Substitutions in a minibinder against a ribosomal protein acetyltransferase

The target was [ribosomal protein bS18]-alanine N-acetyltransferase from Gammaproteobacteria.

Target sequence: MPLIRSATPADIPAMLQIEQAANSHPWSEGTFSTCFGERYFNAVLMDDNDEVIGFYIGEKVAVEASLFNIGLLPEAQGKGYGQQLLQHFIAQAQDLGALDCWLEVRQSNANAIKLYEKCGFIQTGLRPGYYPTATGREDAILMALPLG

Starting binder sequence: MRFRRVYSVGNGRELRVFYRVAVEEAEELLRALGLDPLEAEVDAVFENVEVDVERVEAVVEERGLYERLARRGIAIYVAEDEDRVYVEIDPIRR

The two are predicted to dock like this:
């Protein structure tokens, strides 16, 4: 039975492993370390063996919550866990008083876009060339979810 | 975060630079644009500067900042609206 709990800095090695497995330009350990503080709300997803198999990094500033990063180990994908993590992020953002949630996603990431739309996010804009790729740049889609 | 707030007072453009990571690269960019990062307090805001998105992108390209930052999982994003050029230096968001 998977469990979502608040992340601590002790979870950074597991988050880094997931980040490195899923991305061509992963965050560094140092970057993860900068994401712990009063404005952050971070979580990990634990499998039945108490291993970290997913995470998100959330930031709340004023009335806006941002999904900075969300990831799952490849073998944990396709099982509804992404939706569970995202729903947990939305609930925490609401509990913290956010009026909107925001995120960026690669234009080519159809699965993530479908997940975000299923959870009520709508496309609000585009950042041309935001993401590095192996051969160049790729656009980011900006998405938002009004709360309340 | 390390910024300076300066308000627009004329026909010049405003440059806003947001960085919470990669301070050395952010300061390298600012100095290459002829701006003094030492007076920044939070977000760097520079008014009445003759800087446009093409000039900023040229400096970013010349200094290899896209690739240098991307290798560390950091995005540098440059955009423009009517009166402002924005630079954001943050972890690549997913």
């Amino acid at each position: 039975m998977p469990l979502i709990r608040s992340a601590t800095p002790a979870d950074i090695p597991a988050m880094l492993q997931i980040e490195q497995a899923a991305n061509s330009h992963p965050w560094s350990e140092g970057t993860f370390s900068t994401c712990f503080g009063e404005r952050y709300f971070n979580a990990v997803l634990m499998d039945d063996n108490d291993e970290v198999i997913g995470f998100y990094i959330g930031e709340k500033v004023a009335v806006e919550a941002s999904l900075f990063n969300i990831g799952l180990l490849p073998e944990a994908q396709g099982k509804g866990y992404g939706q569970q993590l995202l729903q947990h992020f939305i609930a925490q953002a609401q509990d913290l008083g956010a009026l909107d949630c925001w995120l960026e996603v690669r234009q080519s990431n159809a699965n993530a876009i479908k997940l975000y739309e299923k959870c009520g996010f709508i496309q609000t804009g585009l950042r041309p060339g935001y993401y590095p790729t192996a051969t160049g740049r790729e656009d980011a889609i900006l998405m938002a979810l009004p709360l309340g | 975060m390390r910024f300076r707030r300066v308000y627009s007072v004329g026909n010049g453009r405003e440059l806003r630079v947001f960085y919470r990571v990669a301070v050395e690269e952010a300061e390298e960019l600012l100095r290459a644009l002829g701006l003094d990062p030492l007076e920044a307090e939070v977000d760097a805001v520079f008014e009445n500067v003759e800087v446009d998105v093409e000039r900023v992108e040229a400096v970013v390209e010349e200094r290899g900042l896209y690739e240098r930052l991307a290798r560390r999982g950091i995005a540098i994003y440059v955009a423009e609206d009517e009166d402002r050029v924005y630079v954001e230096i943050d972890p690549i968001r997913r």

All structures and binding effects described here were predicted by computation, and none was measured.

Trial 1 changed binder Tyr66, which lay in helix 3 against target Arg137, to Phe. Predicted binding improved, and the variant became the working design. Phe66 kept that contact and added target Tyr130 and Pro132, while binder Arg93 also settled against Tyr130. Losing the hydroxyl probably let the ring fit this largely nonpolar patch more closely.

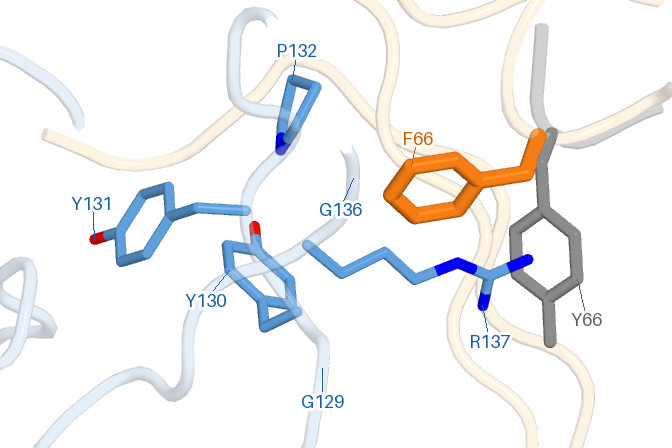
Tyr66 to Phe near target Tyr130, Pro132 and Arg137, with the old side chain gray, the new one orange and target residues blue. In every panel, a dashed line is a polar contact in that particular model; a bond that most other predictions lack is treated as absent in the text.

Trial 2 combined Arg72 to Gln with Arg93 to Gly. Arg72, in helix 3, only grazed target Pro26 through Ser28. Arg93, in the C-terminal loop, lay against target Phe68 and Tyr130, formed a salt bridge with Glu104, and made backbone hydrogen bonds to Tyr130 and Tyr131. Once both substitutions were introduced, predicted binding became far weaker. Gln72 stayed peripheral, Gly93 kept only glancing contacts, and binder Arg94 lost hydrogen bonds to target Asn23 and His25. A flexible glycine may have loosened the whole tail.

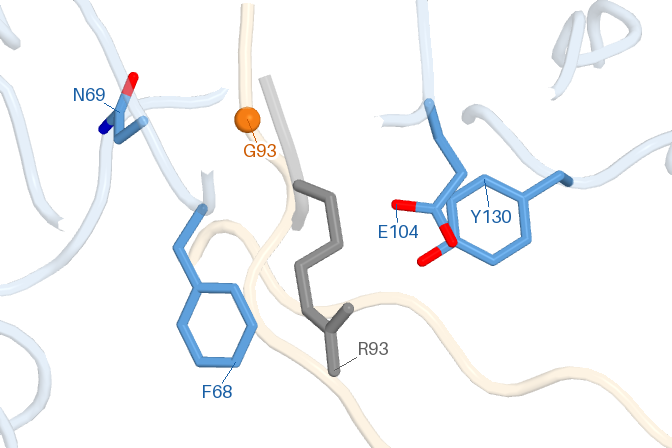
Arg93 to Gly, with target Phe68, Asn69, Glu104 and Tyr130.

Trial 3 changed Ala70, which touched target Pro132 from helix 3, to Leu. This binder was predicted to engage the target about as tightly as the working design and was not kept. Leu70 also reached target His25, and binder Arg72 gained hydrogen bonds to target Ser28 and Thr31. Losses elsewhere, including the contact of binder Ile92 with Pro132, may have offset these gains.

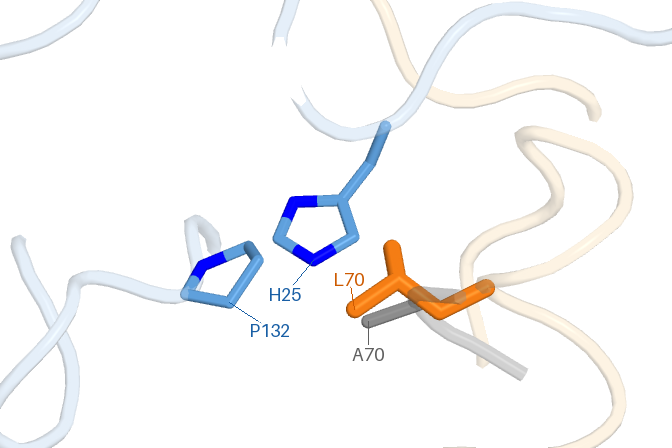
Ala70 to Leu, with target His25 and Pro132.

Trial 4 changed Arg71, which brushed target His25 from helix 3, to His. Variant and working design were predicted to bind about equally, and Arg71 stayed. The histidine was just as marginal, suggesting that this position contributed little.

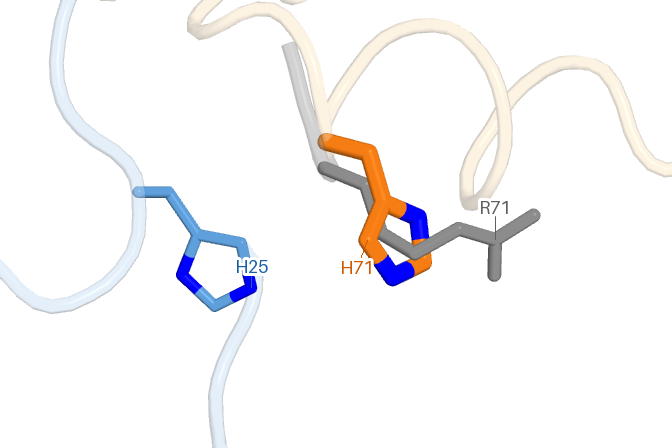
Arg71 to His, with target His25.

Trial 5 paired Ala70 to Glu, beside target Pro132, with Arg93 to Asn, at the salt bridge to target Glu104. With both applied, predicted binding was greatly reduced. The complex could not be modelled reliably, so contacts offered no explanation, although asparagine lacks the charge needed for that bridge.

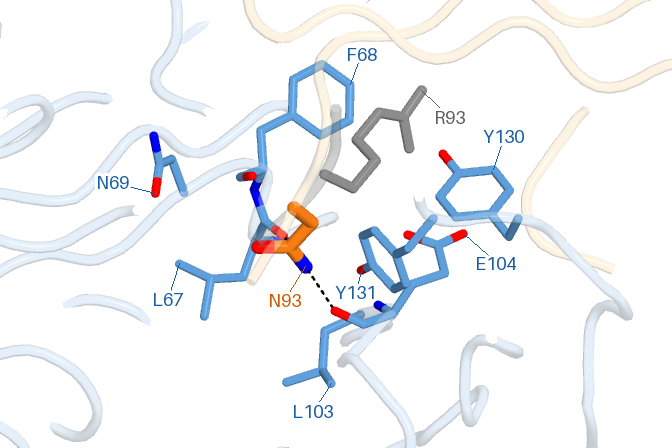
Arg93 to Asn, with target Phe68, Glu104, Tyr130 and Tyr131.

Trial 6 made Arg93 to Glu, facing target Glu104, and Arg94 to Trp. The terminal Arg94 had formed a salt bridge with target Glu19 and hydrogen bonds with Asn23 and the backbones of His25 and Phe68, while touching Asn69 and lying near the like-charged Arg106. The prediction: a far worse binder. Glu93 put a negative charge beside Glu104, and Trp94 turned toward target Ile70, Ala112 and Tyr116, keeping of the polar contacts only the backbone bond to Phe68. Repulsion and lost hydrogen bonds probably both contributed.

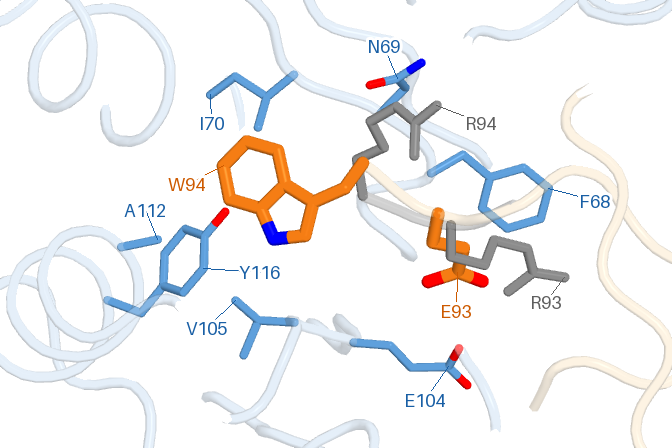
Arg93 to Glu and Arg94 to Trp, with target Phe68, Ile70, Glu104, Ala112 and Tyr116.

Trial 7 joined Gly73 to Glu, in a loop skirting target His25 through Trp27, with Ala75 to Gln, in strand 3 against target Tyr130. For this pair, computed binding worsened sharply. No dependable arrangement of the complex emerged, so crowding by the larger side chains remained a conjecture.

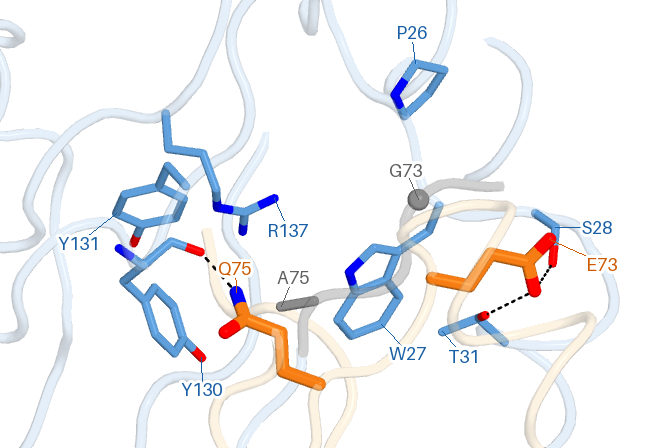
Gly73 to Glu and Ala75 to Gln, with target Pro26, Trp27 and Tyr130.

Trial 8 combined Tyr77 to Leu with Arg94 to Met. Tyr77, in strand 3, had rested on target Arg127, Pro128 and Tyr130, and Arg94 had occupied the polar site around target Glu19. Once these were introduced, the design became a much weaker predicted binder. Leu77 scarcely reached Arg127. Met94 still touched target Asn23 and Asn69 but lost the salt bridge and side-chain hydrogen bonds. Either loss could have accounted for the decline.

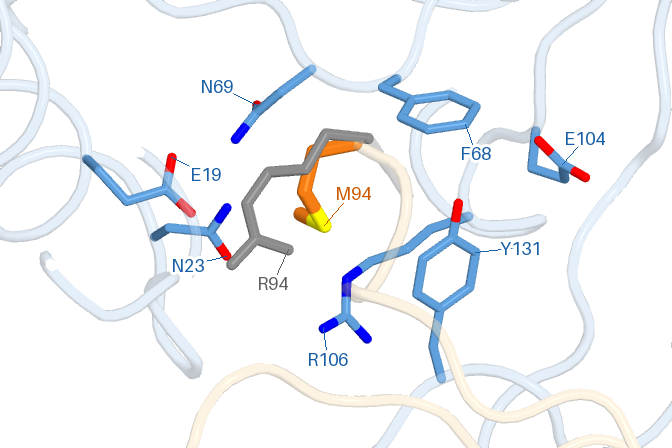
Arg94 to Met, with target Glu19, Asn23, Phe68 and Asn69.

Trial 9 made Phe66 to Asp and Arg93 to Leu, replacing the ring against target Tyr130, Pro132 and Arg137 and the partner of target Glu104. This binder was predicted to engage the target far less tightly than the working design. Its placement was too uncertain to assign contacts, but the result resembled those of the earlier pairs that removed Arg93.

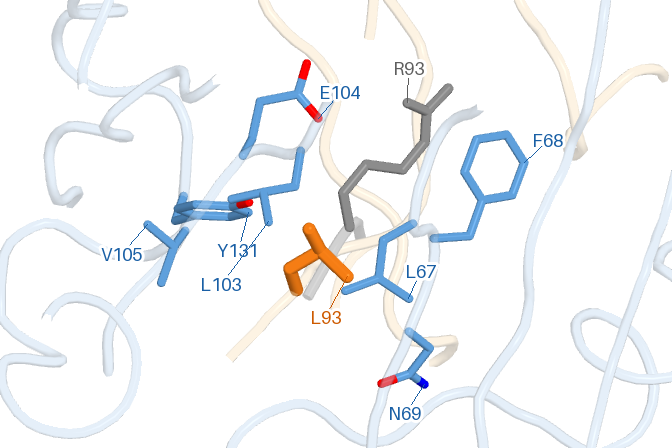
Arg93 to Leu, with target Phe68, Glu104 and Tyr131.

Trial 10 paired Ala70 to Gln, next to target Pro132, with Gly73 to Val, near target Pro26. Against the working design, the variant was predicted to bind far more weakly. No reliable bound structure was obtained. Glycine permits backbone angles that valine disfavors, so the loop may have been strained, although Gln70 could also have been responsible.

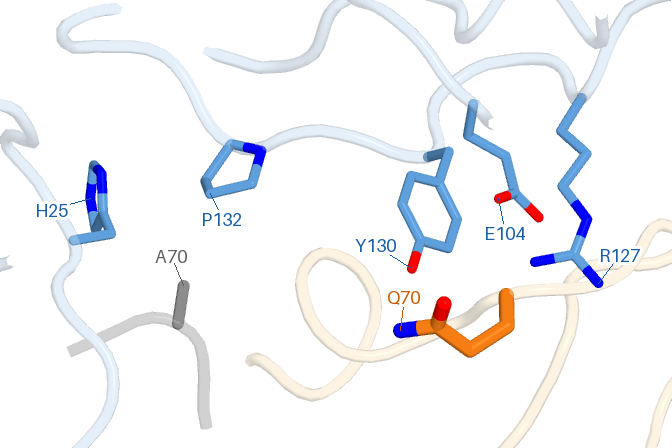
Ala70 to Gln, laid onto the earlier design's pose, with target His25, Tyr130 and Pro132.

Trial 11 made Phe66 to Ile and Tyr77 to Glu, replacing both binder rings that touched target Tyr130. With these applied, expected binding was greatly reduced. The new contacts could not be established, but smaller, nonaromatic side chains plausibly covered this surface poorly.

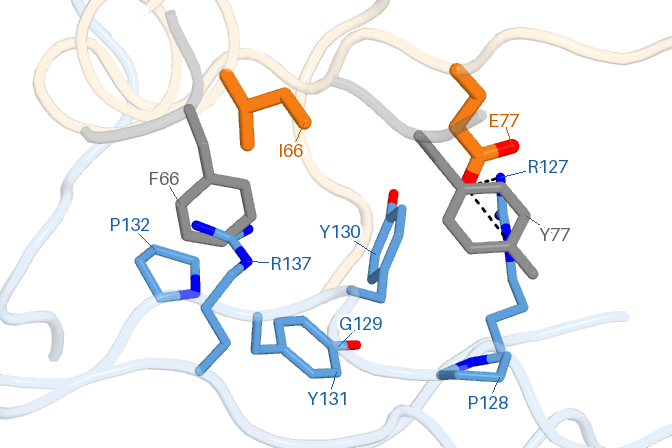
Phe66 to Ile and Tyr77 to Glu, with target Arg127, Tyr130, Pro132 and Arg137.

Trial 12 combined Glu61 to Arg, at a helix 2 position without steady target contact, and Phe66 to Glu, against target Tyr130, Pro132 and Arg137. The prediction: little change in binding, and neither substitution was kept. Arg61 remained unengaged, while Glu66 exchanged the ring's packing for a salt bridge with Arg137. That bridge, with new hydrogen bonds from binder Arg72 to target Ser28 and Thr31, may have compensated.

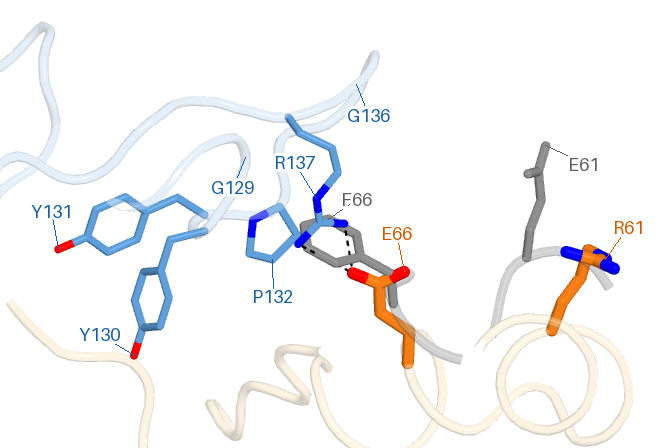
Phe66 to Glu and Glu61 to Arg, with target Tyr130, Pro132 and Arg137.

Trial 13 changed Val21, a loop residue just within reach of target Thr31 and Thr34, to Leu. Predicted binding held about level, and Val21 was retained. Leucine met both threonines more fully, but this small added contact apparently counted for little.

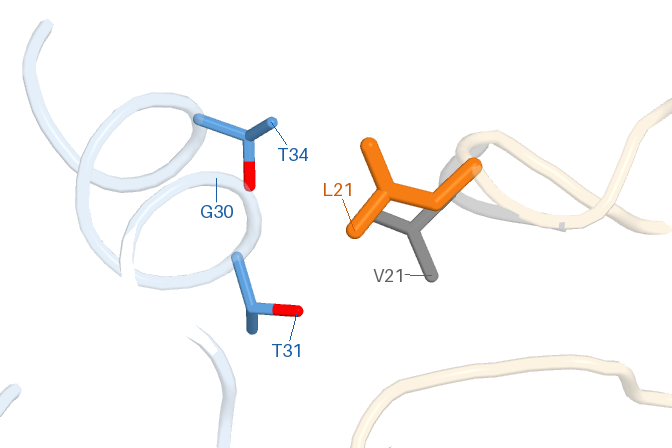
Val21 to Leu, with target Gly30, Thr31 and Thr34.

Trial 14 paired Phe46 to Pro, at a loop position with no lasting target contact, and Arg94 to Gln, at the salt bridge with target Glu19. Once both were introduced, predicted binding became tighter, and the variant became the working design. Gln94 hydrogen-bonded to Glu19, kept the bonds to the target backbone at His25 and Phe68, and nestled among target Asn23, Trp27 and Asn69. A neutral amide may have satisfied this polar site without repelling target Arg106. Pro46 stayed off the interface, but its share of the gain could not be separated.

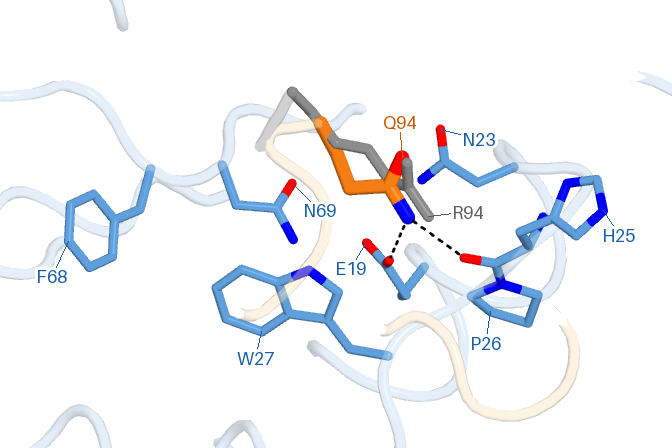
Arg94 to Gln, with target Glu19, Asn23, His25, Trp27 and Phe68.

Trial 15 made Asn48 to Asp in a loop and Val53 to Ala in helix 2; neither original residue consistently touched the target. This binder was predicted to engage the target more tightly than the working design and replaced it. The new residues also lacked steady contacts, although binder Arg2 took over the salt bridge to target Glu59 from binder Arg20 and leaned against target Arg39. The contacts did not clearly explain the gain, which was presumably indirect.

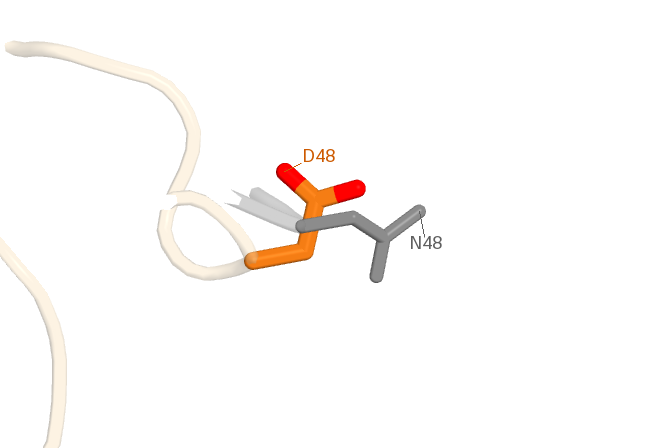
Asn48 to Asp, with no target residue close enough to be drawn.

Trial 16 combined Tyr77 to Trp, against target Arg127, Pro128 and Tyr130, with Glu88 to Ala, at the salt bridge from strand 4 to Arg127. Compared with the working design, the variant was predicted to bind more weakly. Trp77 touched only Arg127, and Ala88 made no steady contact. A poorer ring fit, the missing charge pair, or both probably lay behind this.

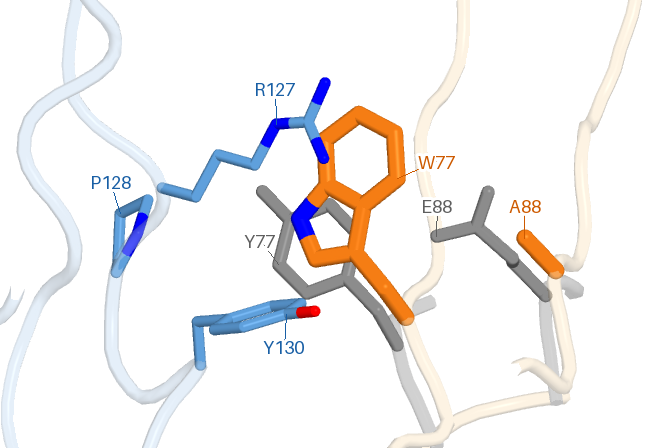
Tyr77 to Trp and Glu88 to Ala, with target Arg127, Pro128 and Tyr130.

Trial 17 changed Ala70, still against target Pro132, to Ile. With this applied, predicted binding was greatly reduced. Ile70 touched target His25 and Pro132, as the tolerated leucine had in an earlier working design, so these contacts did not explain the loss. Branching close to the backbone may have disturbed helix 3 or shifted the binder; the salt bridge to target Glu59 reverted from binder Arg2 to Arg20.

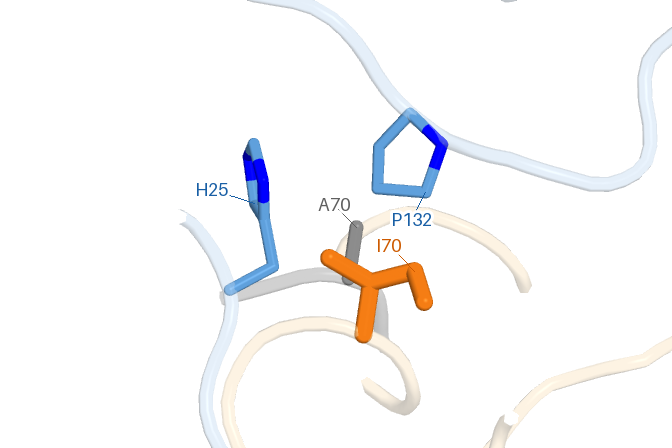
Ala70 to Ile, with target His25 and Pro132.

The best design was that of trial 15, which carried Phe46 to Pro, Asn48 to Asp, Val53 to Ala, Tyr66 to Phe and Arg94 to Gln. It was predicted to bind far better than the starting binder, through a confidently modelled interface.

Final binder sequence: MRFRRVYSVGNGRELRVFYRVAVEEAEELLRALGLDPLEAEVDAVPEDVEVDAERVEAVVEERGLFERLARRGIAIYVAEDEDRVYVEIDPIRQ

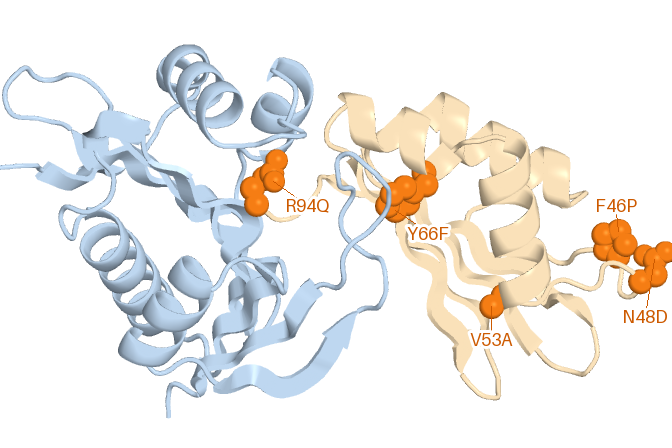
The final complex, with the target pale blue, the binder pale orange and side chains that differ from the start as orange spheres.

Overall, the predictions favored a binder anchored by its C-terminal residues. Pro91 and Ile92 provided nonpolar packing, on target Trp27 and Thr31 and on target Tyr131 and Pro132, respectively. Arg93 supplied a long, positive side chain beside target Phe68 and Glu104, and Gln94 a neutral hydrogen-bonding one at target Glu19. Along target Arg127 through Arg137, the favored binder residues were aromatic Phe66 and Tyr77, small Ala70 and Ala75, and acidic Glu88, with Leu70 tolerated alone and Glu66 within a pair. Binder Arg2 paired with target Glu59, and binder Arg20 hydrogen-bonded to target Thr34 and Tyr40.

The predictions disfavored isoleucine at binder position 70. On the evidence of paired substitutions only, they also argued against replacing Arg93, Tyr77 or Glu88, enlarging Gly73 or Ala75, and placing a hydrophobic side chain at position 94.